Interviewer: What surface does the binder cover?

Designer: A long, largely hydrophobic face formed by the helices of an ESAT-6-like protein from Novacetimonas. The binder lays two helices along it. All structures and outcomes here are computed predictions about that interface, not measurements.

Interviewer: The target is MIDTTALIGVLNDYDAALLRSREAIQAAFEQLEQSWTMFATVYSGQAAEQFADMFNASVLKMRECNEAMDAIQKALQVRIEVLTRLDTAGAGI

The starting binder is SSKAKKLRAIRRLIRSLDRLIDAVEELIEIIRDNDDPVEIAEELVEELEMFVKPAKKFKKKLEA

Here is the predicted structure of the unmutated complex.
Amino acid sequence: MIDTTALIGVLNDYDAALLRSREAIQAAFEQLEQSWTMFATVYSGQAAEQFADMFNASVLKMRECNEAMDAIQKALQVRIEVLTRLDTAGAGI
Amino acid sequence: SSKAKKLRAIRRLIRSLDRLIDAVEELIEIIRDNDDPVEIAEELVEELEMFVKPAKKFKKKLEA
Repeated sequence: MIDTTALIGVLNDYDAALLRSREAIQAAFEQLEQSWTMFATVYSGQAAEQFADMFNASVLKMRECNEAMDAIQKALQVRIEVLTRLDTAGAGI
Repeated sequence: SSKAKKLRAIRRLIRSLDRLIDAVEELIEIIRDNDDPVEIAEELVEELEMFVKPAKKFKKKLEA
């Protein structure tokens, strides 16, 4: 049995966990980009081109994942706002 | 040396890729552990797994 206040707390905790994970992914991806830049300065030839294709595909997919994550967090924020207003309105009635 | 530079560069790339894979897998677990009221979360998990699988293949190729 969860009241509205407890549900708002759960959704806020989930949103916070998603944000922390998103920040960790961004930091790890920035480190990967730096490591890639160094790798690209010392490797050349067909092997380096194959790795470049795989890296570029990773960049594109990560951008798509970030857009989807942003959409989830916005939806959570809207739901939290709605529940908060219902919780406040119910207290007034 | 040039050989030492190349070894350091590839090891750094492997570590960075491994850290990213781990971070993405942690996100998948967070999403799956919350009974998400947002229907798009299942599509996101699928997209994240479509990242993880090729990324692990990339790491494996670097390790060879």

The residues we change are the binder's; those they touch are the target's. Take lysine in place of Arg19, glutamate in place of Asp36, alanine in place of Leu44 and lysine in place of Leu48. Arg19 grazes Ala28, Asp36 hydrogen-bonds to Tyr14, Leu44 contacts Cys65, Ala68, Met69 and Ile72, and Leu48 meets Cys65. True or false: predicted binding changes very little.

Designer: False; it deteriorates. Lys19 hydrogen-bonds to Gln31 and Glu36 keeps Tyr14, but positions 44 and 48 lose nearly all contact and the binder shifts. Lost hydrophobic packing probably contributes.

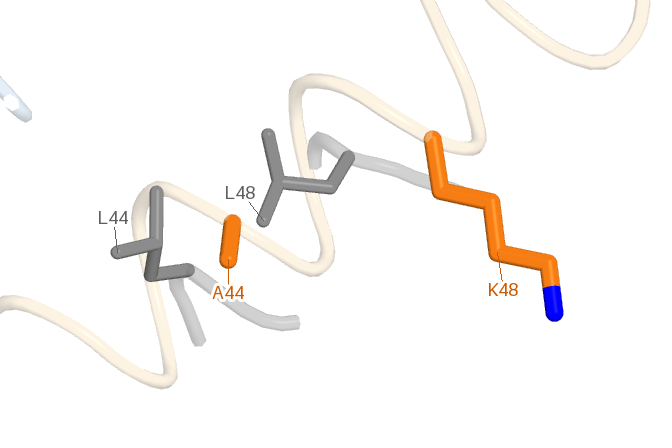
Alanine and lysine in place of Leu44 and Leu48, with the old binder overlaid on the new pose; close-ups show old side chains gray, new ones orange and any target residues blue. These views use one predicted model apiece and draw its polar contacts as dashes; the description keeps to bonds found in a majority of the models.

Interviewer: Now lysine in place of Val24, arginine in place of Leu27, tyrosine in place of Phe58 and methionine in place of Leu62. The first two touch Ile25, the others the target's Phe51. True or false: this costs predicted binding.

Designer: True, heavily. No reliable arrangement emerges, plausibly because two charges land on a hydrophobic patch.

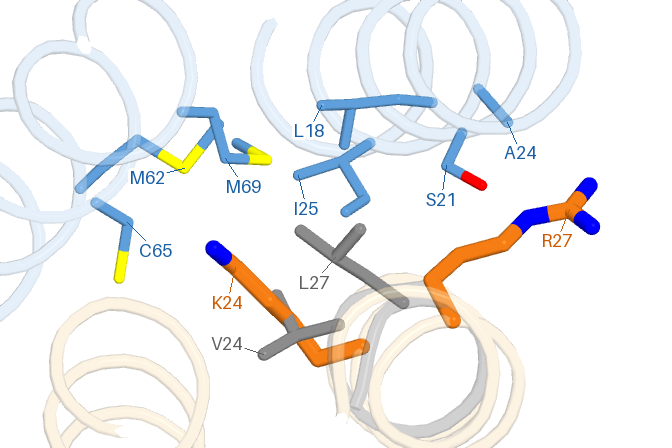
Arginine and lysine in place of Leu27 and Val24, with target Ser21, Ile25 and Met69.

Interviewer: Is isoleucine in place of Pro54, which grazes the target's Met54, harmful or helpful?

Designer: Helpful, in the prediction; this becomes the running best. Ile54 lies against Ala57, Ser58 and Lys61. Removing proline may also steady the second helix.

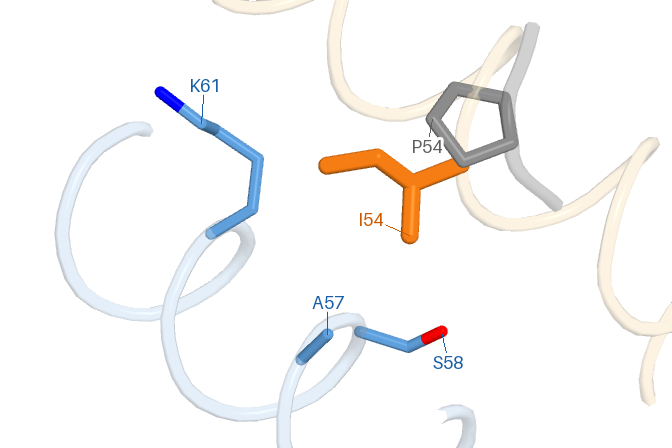
Isoleucine in place of Pro54, with target Ala57, Ser58 and Lys61.

Interviewer: Try arginine in place of Val24, tyrosines in place of Leu44 and Phe51, and valine in place of Leu62. These contact, respectively, Ile25, the Ala68 patch, Ser58 through Met62, and Phe39. Is binding unchanged?

Designer: No, predicted binding falls sharply. The binder shifts, carrying Tyr44 to Met62 and Tyr51 to Met54. Bulk and charge may disrupt the fit, though no single change is isolated.

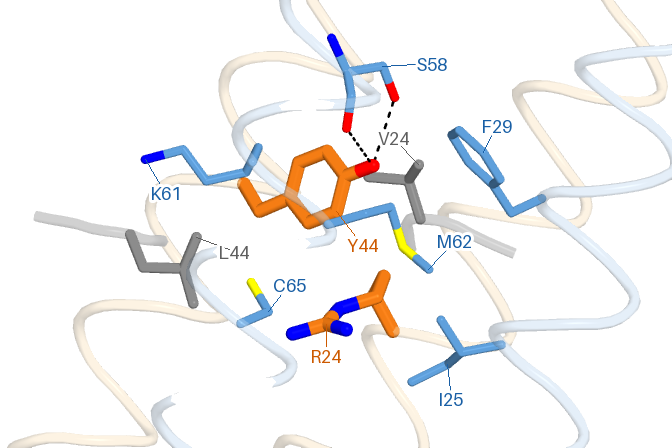
Tyrosine and arginine in place of Leu44 and Val24, old binder overlaid, with target Ile25, Met62 and Cys65.

Interviewer: Consider those two tyrosines with alanine in place of Leu48, which touches Cys65, and valine in place of Ile54, beside Ala57, Ser58 and Lys61. True or false: modelled binding hardly changes.

Designer: False; it worsens. Tyr51 hydrogen-bonds to Ser58, but Ala48 scarcely reaches Cys65 and Val54 keeps only Ser58. The smaller side chains may leave gaps.

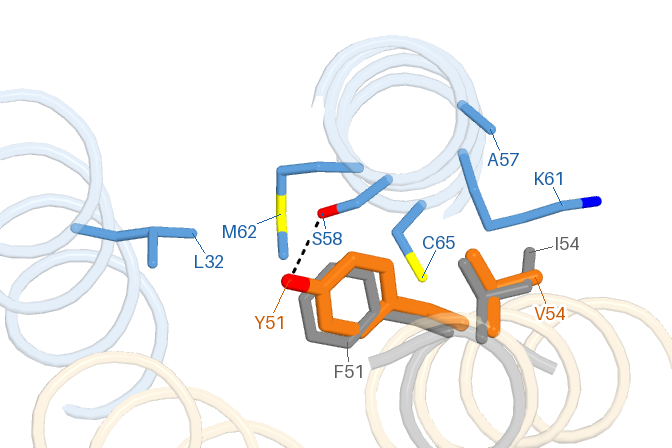
Tyrosine and valine in place of Phe51 and Ile54, with target Ala57, Ser58 and Lys61.

Interviewer: Glutamine in place of Arg12, which rests on Ser35, and leucine in place of Ala55, which grazes Ser58: true or false, they cost binding?

Designer: False; predicted binding gains, giving a new running best. Both touch the target only lightly, leaving the gain largely unexplained, though the binder's Lys6 adds a backbone hydrogen bond with Tyr43.

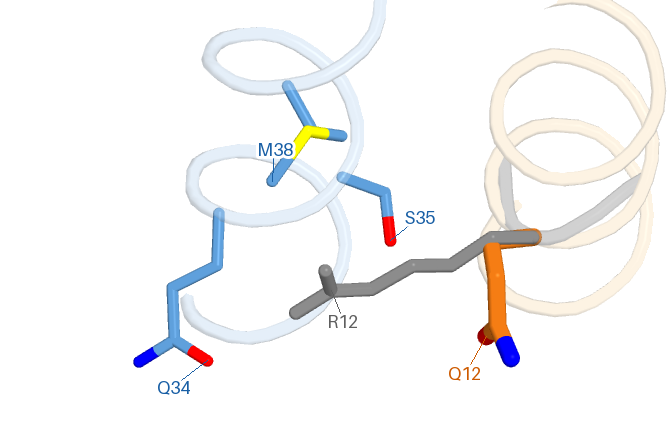
Glutamine in place of Arg12, with target Gln34, Ser35 and Met38.

Interviewer: What of tyrosine in place of Leu27, which contacts Ser21, Ile25 and Met69, plus glutamine in place of Glu42, which lacks a steady partner? Harmful or helpful?

Designer: Neither; predicted binding is similar, so the running best stands. Tyr27 adds Leu18, Arg22 and a backbone hydrogen bond with Ser21. The site seems roomy, but extra contacts need not pay.

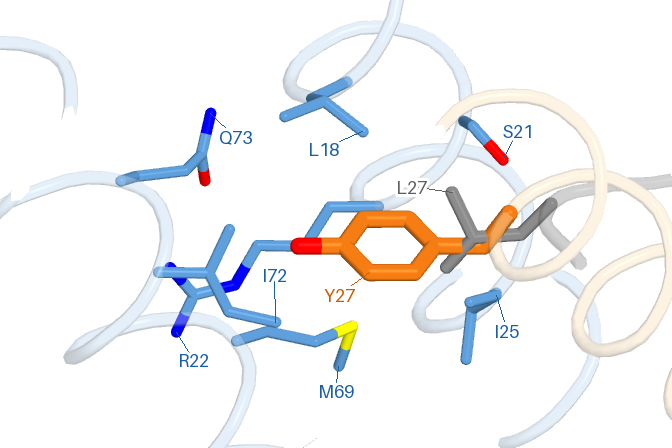
Tyrosine in place of Leu27, with target Leu18, Ser21 and Arg22.

Interviewer: Does aspartate in place of Met50, which leans on Lys61, leave binding unchanged?

Designer: Essentially yes, as modelled, and it is dropped. Asp50 forms a salt bridge with Lys61, perhaps offset by the cost of shedding water.

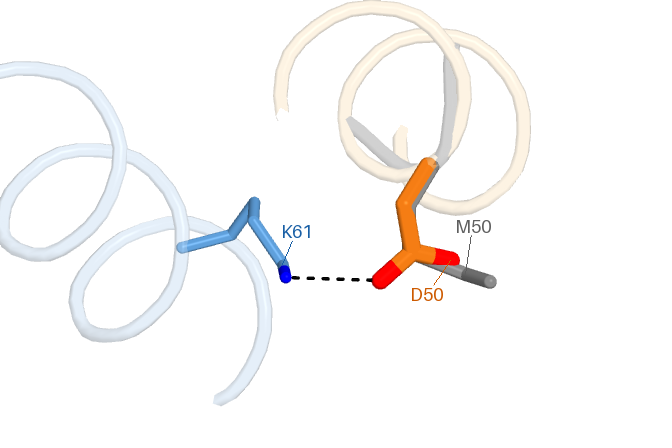
Aspartate in place of Met50, with target Lys61.

Interviewer: Combine tyrosine in place of Leu27 with leucine in place of Ile40, valine in place of Leu44 and threonine in place of Glu47. Ile40 and Leu44 share Ile72; Glu47 pairs with Lys61 but sits near Glu64. True or false: predicted binding barely moves.

Designer: False; it improves, and all four enter the running best. Leu40 and Val44 keep Ile72, while Thr47 nestles against Glu64, Cys65 and Ala68. Relieving charge repulsion may help, but credit belongs to the group.

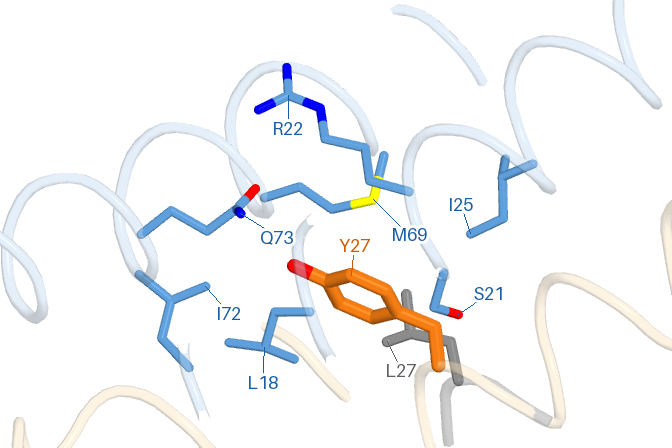
Tyrosine in place of Leu27, with target Ser21, Ile25 and Met69.

Interviewer: True or false: arginine in place of Lys57, which brushes the target's Met54, costs binding.

Designer: False; predicted binding holds, without displacing the running best. Arg57 contacts Met54 more fully, but the similar chemistry apparently adds little.

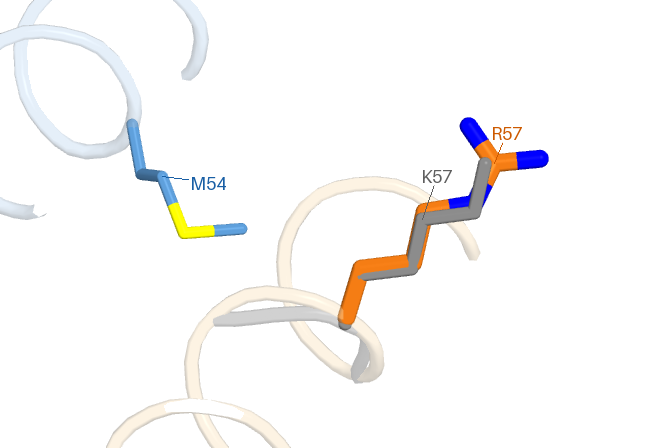
Arginine in place of Lys57, with target Met54.

Interviewer: Is isoleucine in place of Leu20, against Ile25, Ala28 and Phe29, harmful or helpful?

Designer: Roughly neutral in the prediction, so leucine stays. Ile20 keeps those partners, suggesting either shape fits.

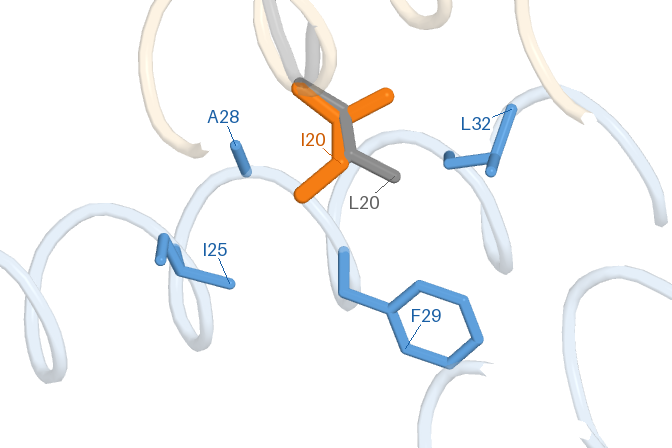
Isoleucine in place of Leu20, with target Ile25, Ala28 and Phe29.

Interviewer: Take arginine in place of Leu40, methionine in place of Phe51, glycine in place of Leu55 and valine in place of Leu62. These touch Ile72, Met62, Leu32 (lightly) and Phe39, respectively. Is binding unchanged?

Designer: No, predicted binding drops. Met51 keeps its partners, but Arg40 loses Ile72, Val62 loses Phe39 and Gly55 has no steady contact. Thinner packing and a more flexible helix could both contribute.

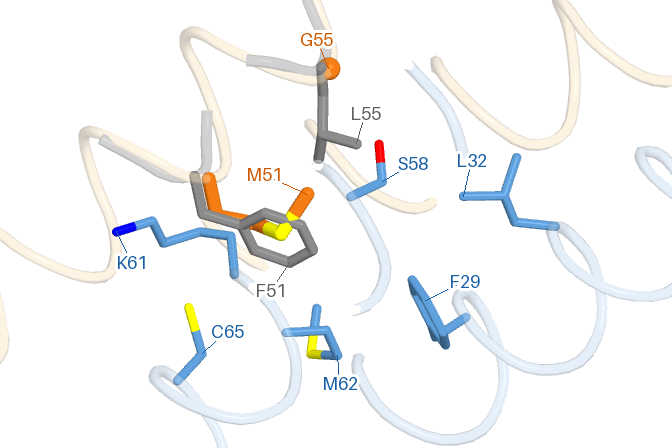
Methionine and glycine in place of Phe51 and Leu55, with target Leu32, Ser58 and Met62.

Interviewer: Loop residue Val38 contacts Ile72, Ala75 and Leu76. True or false: serine in its place changes little.

Designer: True, as predicted; valine stays. Ser38 loses those contacts, but new hydrogen bonds, from the binder's Tyr27 to Gln73 and Asp36 to Tyr14, may compensate.

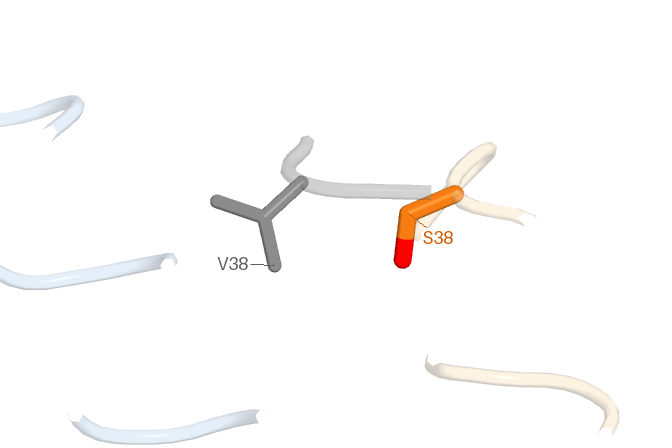
Serine in place of Val38, with the old binder overlaid on the new pose.

Interviewer: Now isoleucine in place of Leu17, which touches Leu32, and methionine in place of Tyr27, which spans Leu18 to Met69. True or false: they cost binding.

Designer: False; predicted binding is retained, as is the running best. Ile17 only grazes Leu32, while Met27 reproduces tyrosine's contacts, so a ring seems unnecessary.

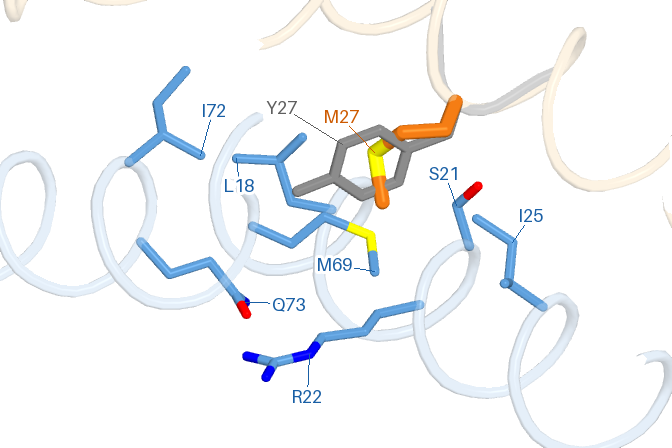
Methionine in place of Tyr27, with target Leu18, Ile25 and Met69.

Interviewer: Consider arginine in place of Lys6, asparagine in place of Ser16, valine in place of Leu20 and isoleucine in place of Leu62. They touch Tyr43, Leu32, Ile25 and Phe39, respectively. Harmful or helpful?

Designer: Neither, by prediction, so none is kept. Asn16 hydrogen-bonds to Gln31 and Ser35, possibly balancing the lost Tyr43 hydrogen bond and packing against Ile25 and Phe39.

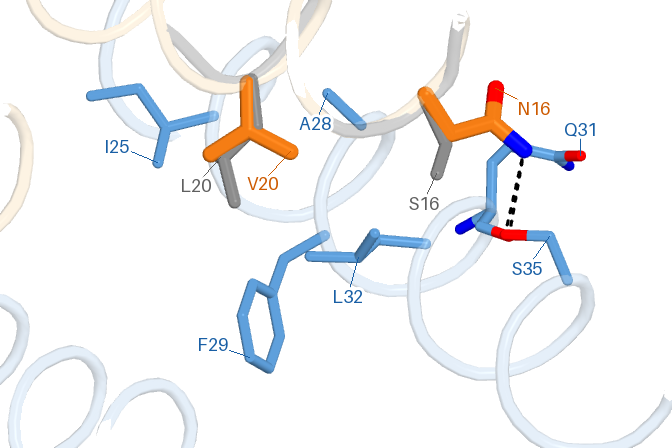
Valine and asparagine in place of Leu20 and Ser16, with target Phe29, Gln31 and Ser35.

Interviewer: Does lysine in place of Met50, beside the target's Lys61, leave binding unchanged?

Designer: Yes, predicted binding is about level, and methionine stays. Lys50 scarcely touches Lys61. Tolerance of either charge suggests an exposed position.

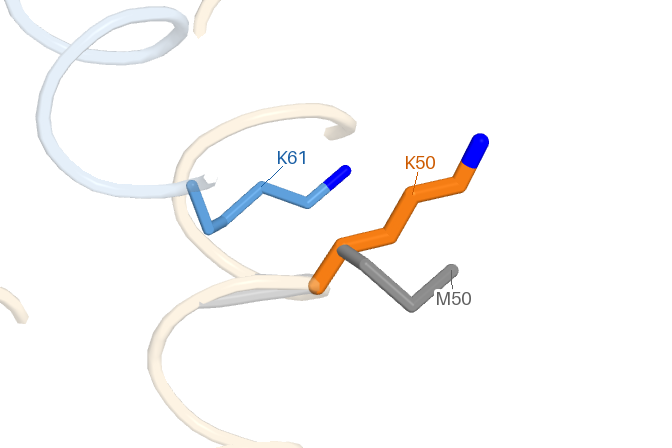
Lysine in place of Met50, with target Lys61.

Interviewer: Which design comes out best?

Designer: The one carrying Gln12, Tyr27, Leu40, Val44, Thr47, Ile54 and Leu55. It is predicted to bind far better than the start, with a confidently modelled interface: SSKAKKLRAIRQLIRSLDRLIDAVEEYIEIIRDNDDPVELAEEVVETLEMFVKILKKFKKKLEA

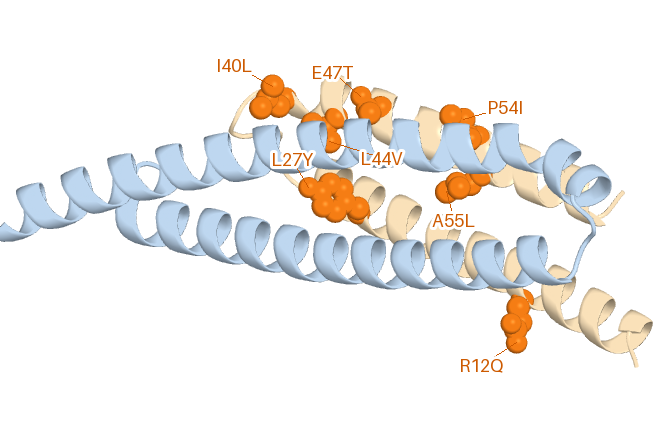
The final complex, target pale blue and binder pale orange, with changed side chains as orange spheres.

Interviewer: What does this target want?

Designer: The predictions favor hydrophobic coverage from both helices: aliphatic residues at binder positions 20 and 24 and a sizeable uncharged one at 27, around the target's Ile25; aliphatics at 40, 44 and 48, along its Cys65 to Ile72 stretch; and isoleucine rather than proline at 54. The binder's Leu13, Phe51, Phe58 and Leu62 complete the packing, though their individual contributions are untested. Positions 38, 50 and 57 tolerate the polar changes tried.

Avoid charge at 24, 27, 40 or 48, and alanine or tyrosine at 44, remembering that these fare poorly only in combinations. An added salt bridge or hydrogen bond does not guarantee better predicted binding.